Researcher: A tyrosine sits near the start of the target's chain, where a loop gives way to a helix. The target is a bAvd-like domain-containing protein from the unclassified Parcubacteria group.

Its sequence: MLDYADLVIFQKTYDLTLRMYPVISRFPKNQRYVLGQRIENILVSMILDIVEINKERGRDRSIKMKVLSDNLDDLKVLVRLAKDLRFISIKKYAIFIEKISEIGKLLGGWQKTLI

The starting minibinder, 72 residues long: NEELLEKYLKMFFKVLEQMYKDFLEDLKNSDDPDDPDDPNDPGGPPVILERFVIYVVVMAEFLLDNFIDDLQ

A model of the two together, with the target as the first chain:
Amino acid sequence: MLDYADLVIFQKTYDLTLRMYPVISRFPKNQRYVLGQRIENILVSMILDIVEINKERGRDRSIKMKVLSDNLDDLKVLVRLAKDLRFISIKKYAIFIEKISEIGKLLGGWQKTLI
Amino acid sequence: NEELLEKYLKMFFKVLEQMYKDFLEDLKNSDDPDDPDDPNDPGGPPVILERFVIYVVVMAEFLLDNFIDDLQ
């Protein structure tokens, strides 16, 4: 059954994707093409995982929740790398990390309710 | 089914309320001329409004799909 946390996680993840894609499209292509594409792939995977998690039950749902959590952790690392390589400003990094952290908190609570 | 529908609608309106607050904050920040590539203001009020409308539609579809699944 869908809960408020499920709606918020989906909305926040979709929102993050819409905000990050234009910024990633402006990464310098000649030096970091793999990084931008990797971030985009993670964002799409997270959206699809949330959709699939709501269709699943039991162990399959738990496995997909773990994958989503791992993808979120990976996203944090790659966004920090983009900031360290100066592909995004510290201001943009702060905005994205705040949004990623919100999703992380919601995901933690969501995992606790799946029993 | 009335209890399930009421629960889903309450959740939806609660999320909409938060989305509306976020929308107003985006509009407030849209007058910042220092960062034309700002992820909060990529094209000013028309883009911010379009994004809000997209969220309302996407959230409604997500909720409806899950409500129908729960009825089955």

How do they meet?

Modeller: Every structure and binding outcome here is computed, not measured. The binder's first helix lies against that tyrosine, target Tyr4, and its neighbours. The second covers target Leu7, Phe10, Tyr14 and Leu18, while the acidic loop between the helices reaches target lysines and arginines. Each mutant is compared with the reference, meaning the best design so far.

Researcher: What does D37G, in the binder's loop, do to binding?

Modeller: Nothing notable; predicted binding holds steady, so the reference stays. Glycine gives up the aspartate's packing and salt bridge with target Arg26, and binder Pro39 leaves target Lys92. Those contacts seem dispensable.

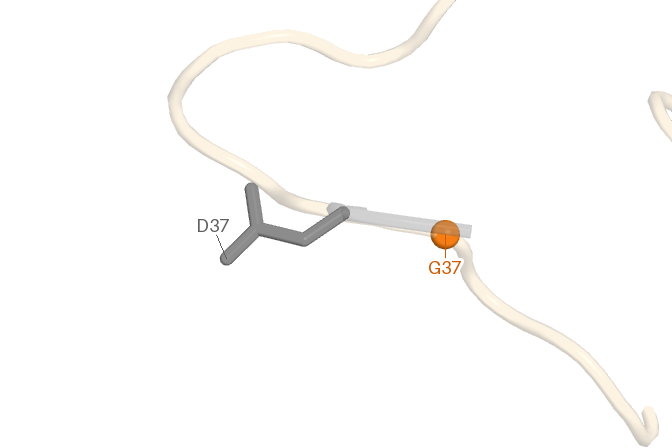
D37G, with the old binder laid onto the new pose, the old side chain gray and the new orange; target residues, blue in close-ups, are too distant to appear. Dashes in these pictures mark polar contacts in a single prediction; a bond that most other predictions lack is treated as absent in the text.

Researcher: Does the M11I mutant bind more tightly than the reference?

Modeller: No, predicted binding is essentially unchanged. This first-helix position still touches target Asp3 and Tyr4 but exchanges Leu2 for Leu7, apparently an even hydrophobic trade. Methionine stays.

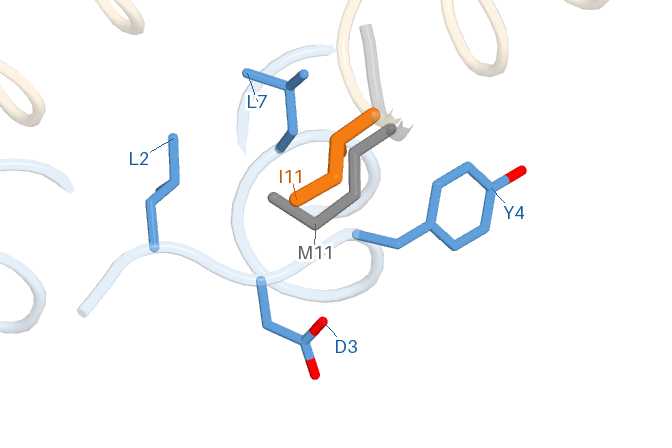
M11I beside target Leu2, Asp3, Tyr4 and Leu7.

Researcher: Suppose someone swaps in G43D and D69R. Is that an upgrade?

Modeller: Yes, a predicted upgrade, and both enter the reference. Loop position 43 has no lasting target contact either way. On the second helix, binder Arg69 reaches target Lys55, which the aspartate does not, while binder Pro39 leaves target Lys92. Bringing two positive charges together hardly explains a gain, and neither mutation can be credited alone.

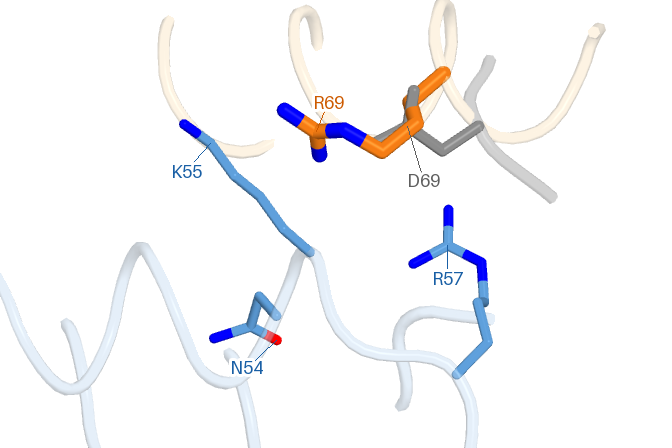
D69R with target Asn54, Lys55 and Arg57.

Researcher: Does N40H improve binding?

Modeller: No, it is predicted to be roughly neutral and is not kept. In the loop, histidine rests against target Arg26, which asparagine only grazes, and binder Arg69's charge moves away from target Lys55. Together these shifts seem to matter little.

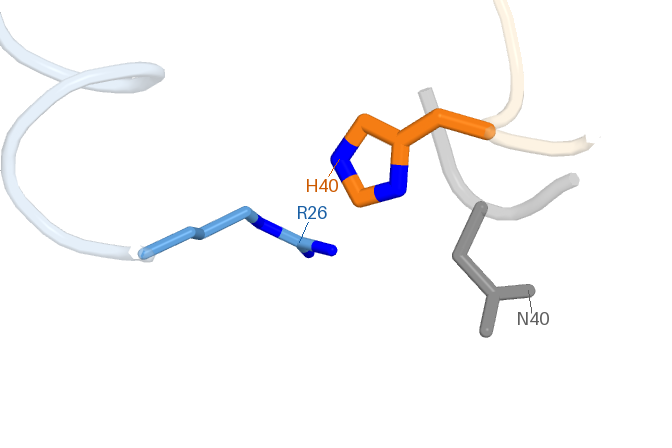
N40H near target Arg26, with the old binder laid onto the new pose.

Researcher: Could K14I cost the binder some of its grip?

Modeller: Yes, the modelled grip loosens, so lysine stays. Both side chains lie against target Tyr4, so the contacts don't explain the loss. Possibly lysine's flexible chain suits the ring, or the binder's first helix, better than branched isoleucine.

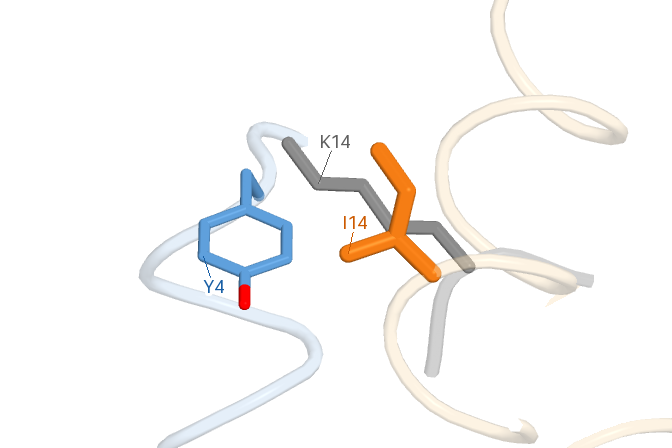
K14I against target Tyr4.

Researcher: Assume Y8R is introduced. Is binding predicted to drop?

Modeller: Yes, it is predicted to drop, and tyrosine stays. From the first helix, binder Tyr8 rests on target Leu2 and hydrogen-bonds to its backbone. The mutant cannot be placed reliably, so arginine's contacts are unknown. Replacing a ring with a charge beside leucine is a plausible cause.

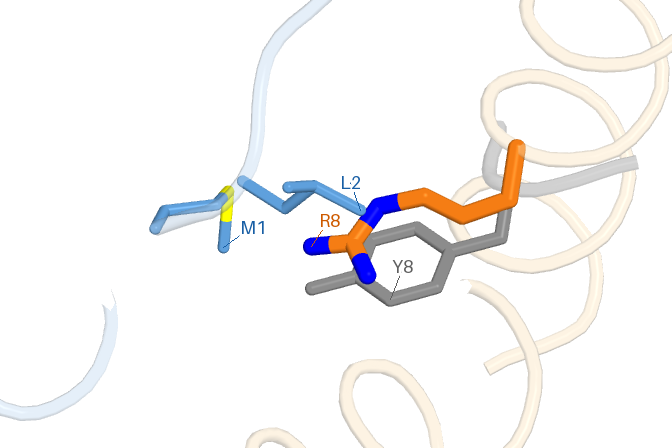
Y8R with target Met1 and Leu2.

Researcher: What does D41E do to binding?

Modeller: Predicted binding holds steady, and the reference stands. The loop aspartate forms a salt bridge with target Lys92, whereas the longer glutamate only brushes it. Binder Asp70 also picks up target Met1. Again, a loop salt bridge goes without evident cost.

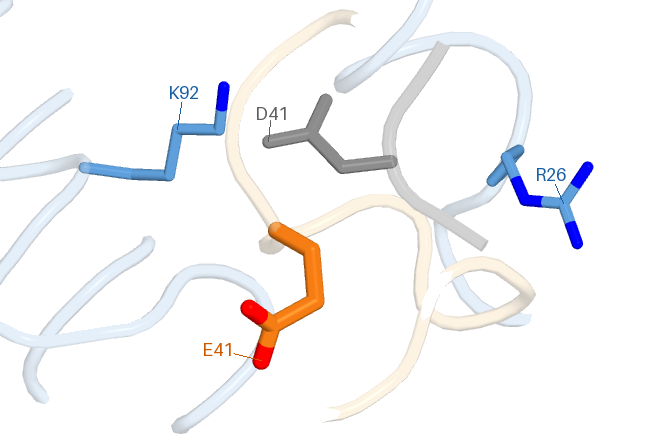
D41E with target Arg26 and Lys92.

Researcher: Does the Q18M mutant hold the target more tightly than the reference?

Modeller: Yes, it is predicted to bind more tightly and becomes the reference. Glutamine at this first-helix position has no consistent partner, but methionine settles against target Val8, Gln11 and Lys12. Its flexible, nonpolar chain probably suits the valine and the carbon stretches of the other two. The gain comes even though binder Tyr8 loses its hydrogen bond to target Leu2.

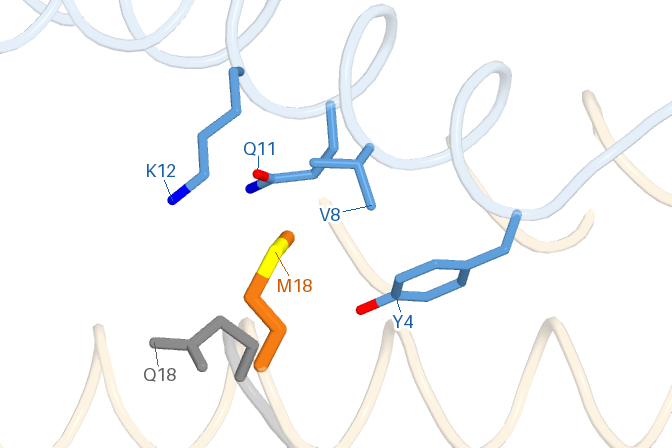
Q18M among target Tyr4, Val8, Gln11 and Lys12.

Researcher: Would swapping in V15T be an upgrade?

Modeller: No, a predicted downgrade, so valine stays. On the first helix, valine touches target Tyr4 and Leu7, and threonine keeps only Leu7. The two are similar in shape, which suggests that a hydroxyl suits this nonpolar patch less well than a methyl group.

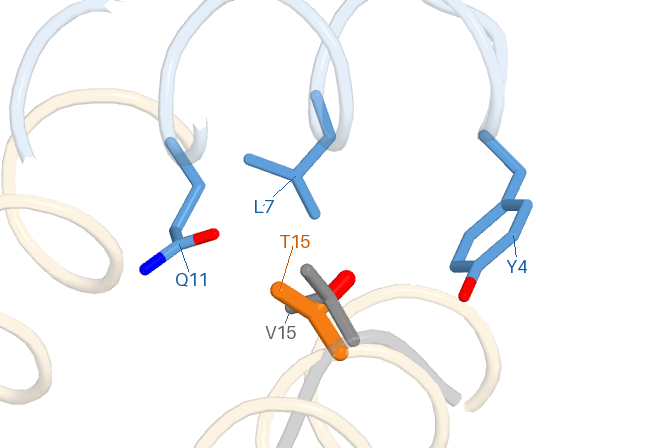
V15T with target Tyr4, Leu7 and Gln11.

Researcher: Does Y55L, on the second helix, improve binding?

Modeller: Yes, predicted binding improves, and leucine joins the reference. It keeps the packing against target Tyr14, Asp15 and Leu18 but lacks tyrosine's hydrogen bond to Asp15. Binder Arg51 now forms a salt bridge with that aspartate, and binder Ile54 reaches target Leu18, so the smaller side chain may let its neighbours close in. Farther off, binder Tyr8 regains its hydrogen bond and binder Phe62 leaves target Asn54.

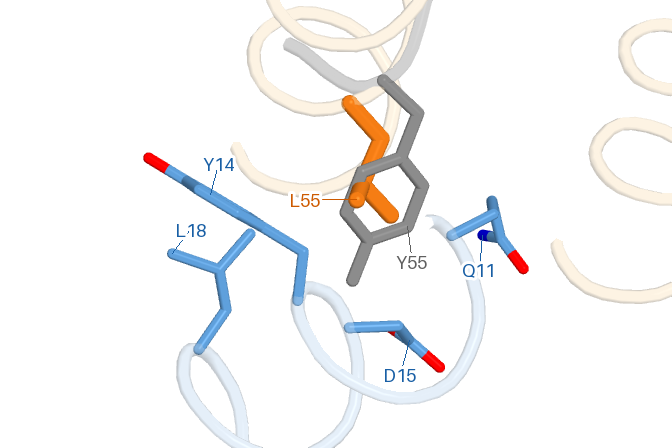
Y55L with target Gln11, Tyr14, Asp15 and Leu18.

Researcher: Could N40D loosen the binder's hold?

Modeller: No, the modelled hold stays as before, as does the reference. Asparagine skims target Ile88, Ser89 and Lys92, while aspartate leans on Lys92 without forming a salt bridge. Binder Phe62 regains target Asn54, and binder Arg69 nears the like charge of target Lys55. Firmer contact from this loop position again seems to add little.

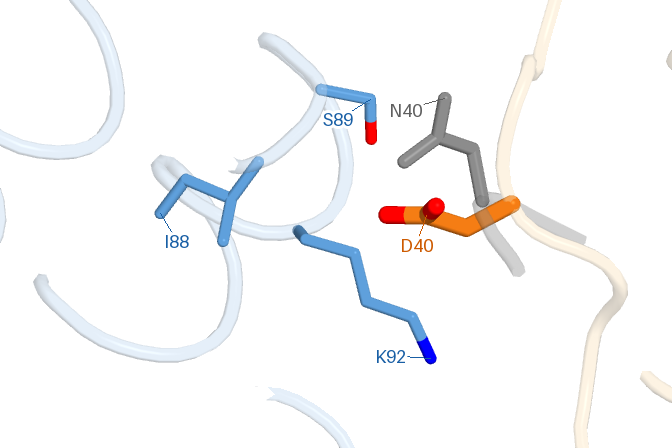
N40D near target Ile88, Ser89 and Lys92.

Researcher: With M11L introduced, is binding expected to fall?

Modeller: No, it is expected to stay level, and methionine remains. Like isoleucine, leucine trades target Leu2 for Leu7 while keeping Asp3 and Tyr4. Binder Tyr8 loses its hydrogen bond, and binder Phe62 and Arg69 shift as they do with N40D. The position appears to accept various aliphatic shapes.

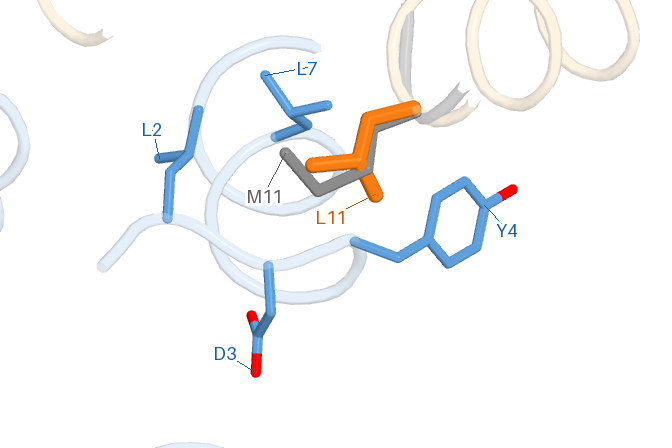
M11L beside target Leu2, Asp3, Tyr4 and Leu7.

Researcher: What do D22E and P33A together do to binding?

Modeller: Nothing notable in the predictions, so neither is kept. On the first helix, glutamate retains aspartate's salt bridge to target Lys12 and adds others to Arg19 and Lys99. It also approaches the negative target Asp15, which may offset them. Loop position 33 makes no lasting contact in either form.

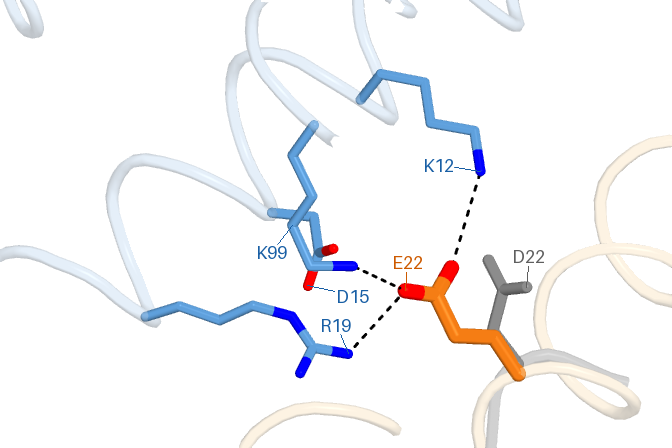
D22E among target Lys12, Asp15, Arg19 and Lys99.

Researcher: Does the K7R mutant bind more tightly than the reference?

Modeller: No, computed binding is essentially unchanged, and lysine stays. Arginine keeps this first-helix contact with target Met1 and adds a hydrogen bond to the backbone of target Leu2. Binder Phe62 and Arg69 again approach target Asn54 and Lys55. A bond so near the chain's end may do little more than replace one to water.

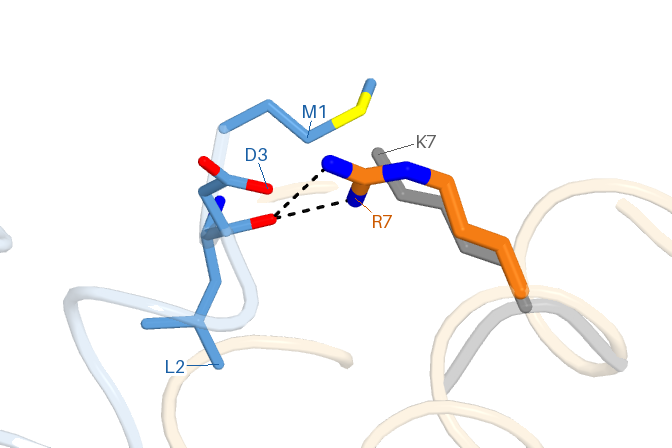
K7R with target Met1, Leu2 and Asp3.

Researcher: Suppose V15F and L55K go in together. Is that an upgrade?

Modeller: No, a predicted downgrade, and both are dropped. Phenylalanine adds target Val8 to valine's contacts, but binder Met11 loses target Asp3 and Tyr4 while gaining Leu7, which hints at crowding. Lysine forms a salt bridge with target Asp15, yet loses Tyr14 and sits near the positive Arg19. New contacts from binder Phe62 and Asn66 to target Asn54 evidently don't compensate. Either mutation, or both, could be responsible.

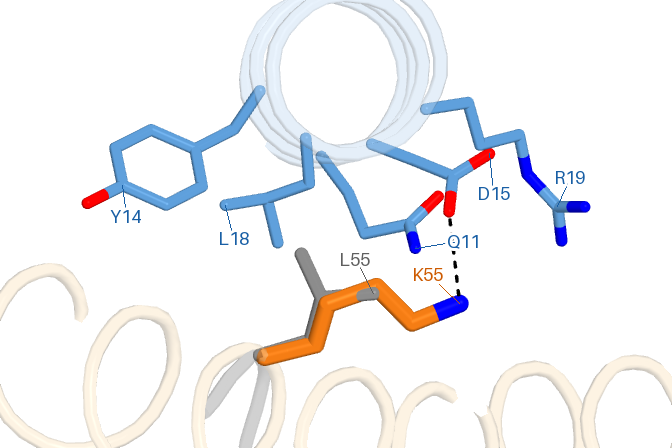
L55K with target Gln11, Tyr14, Asp15, Leu18 and Arg19.

Researcher: Does V15T combined with L63V improve binding?

Modeller: No, the pair is predicted to be roughly neutral, and the reference stands. Threonine loses target Tyr4 and Leu7, keeping only Gln11. Position 63 on the second helix touches target Leu7 either way, and binder Leu4 leaves target Met1. The contacts don't explain why V15T is tolerated here but not earlier. Both L63V and the inherited Y55L change its setting.

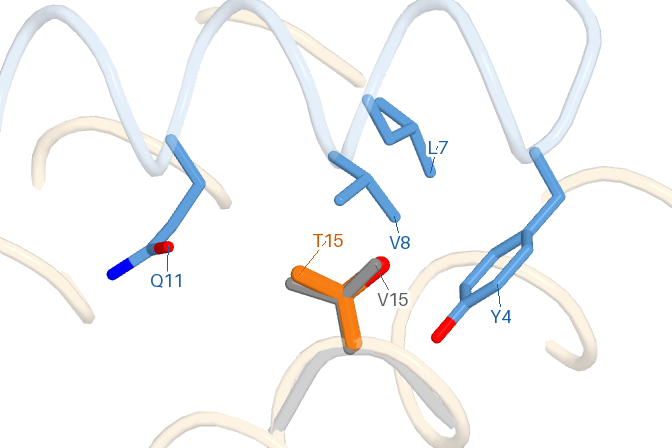
V15T with target Tyr4, Leu7, Val8 and Gln11.

Researcher: Which design comes out best overall?

Modeller: The one carrying Q18M, G43D, Y55L and D69R. It is predicted to bind far better than the start, and its interface is modelled with confidence.

Its sequence: NEELLEKYLKMFFKVLEMMYKDFLEDLKNSDDPDDPDDPNDPDGPPVILERFVILVVVMAEFLLDNFIRDLQ

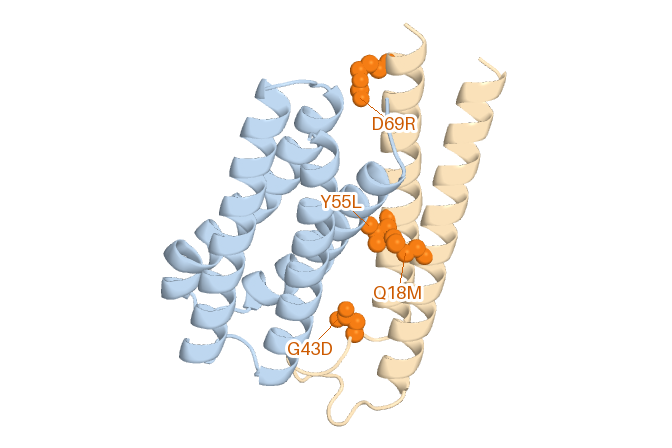
The final complex, with the target pale blue, the binder pale orange and side chains that differ from the start as orange spheres.

Researcher: So what does this target want from a binder?

Modeller: The predictions favor two helices presenting a largely nonpolar face. On the first, binder Tyr8 covers target Leu2, binder Met11, Lys14 and Val15 surround target Tyr4, and binder Met18 reaches target Val8, Gln11 and Lys12. Position 11 also accepts leucine or isoleucine. On the second, leucine is favored over tyrosine at 55, against target Tyr14 and Leu18. Binder Val58, Met59 and Phe62 cover target Phe10, though no mutant tests them.

Salt bridges border this face, linking binder Asp22, Asp26 and Arg51 to target Lys12, Arg19 and Asp15 respectively. G43D and D69R are favored as a pair, with binder Arg69 finally hydrogen-bonding to the backbone of target Asn54. Extra polar contacts at binder positions 7 and 22 bring no evident gain, nor do the loop mutations at 37, 40 and 41.

The predictions argue against arginine at 8, isoleucine at 14, and phenylalanine at 15 combined with lysine at 55. Threonine at 15 is unfavorable in one setting and tolerated in another, so compact, nonpolar valine is the safer choice there.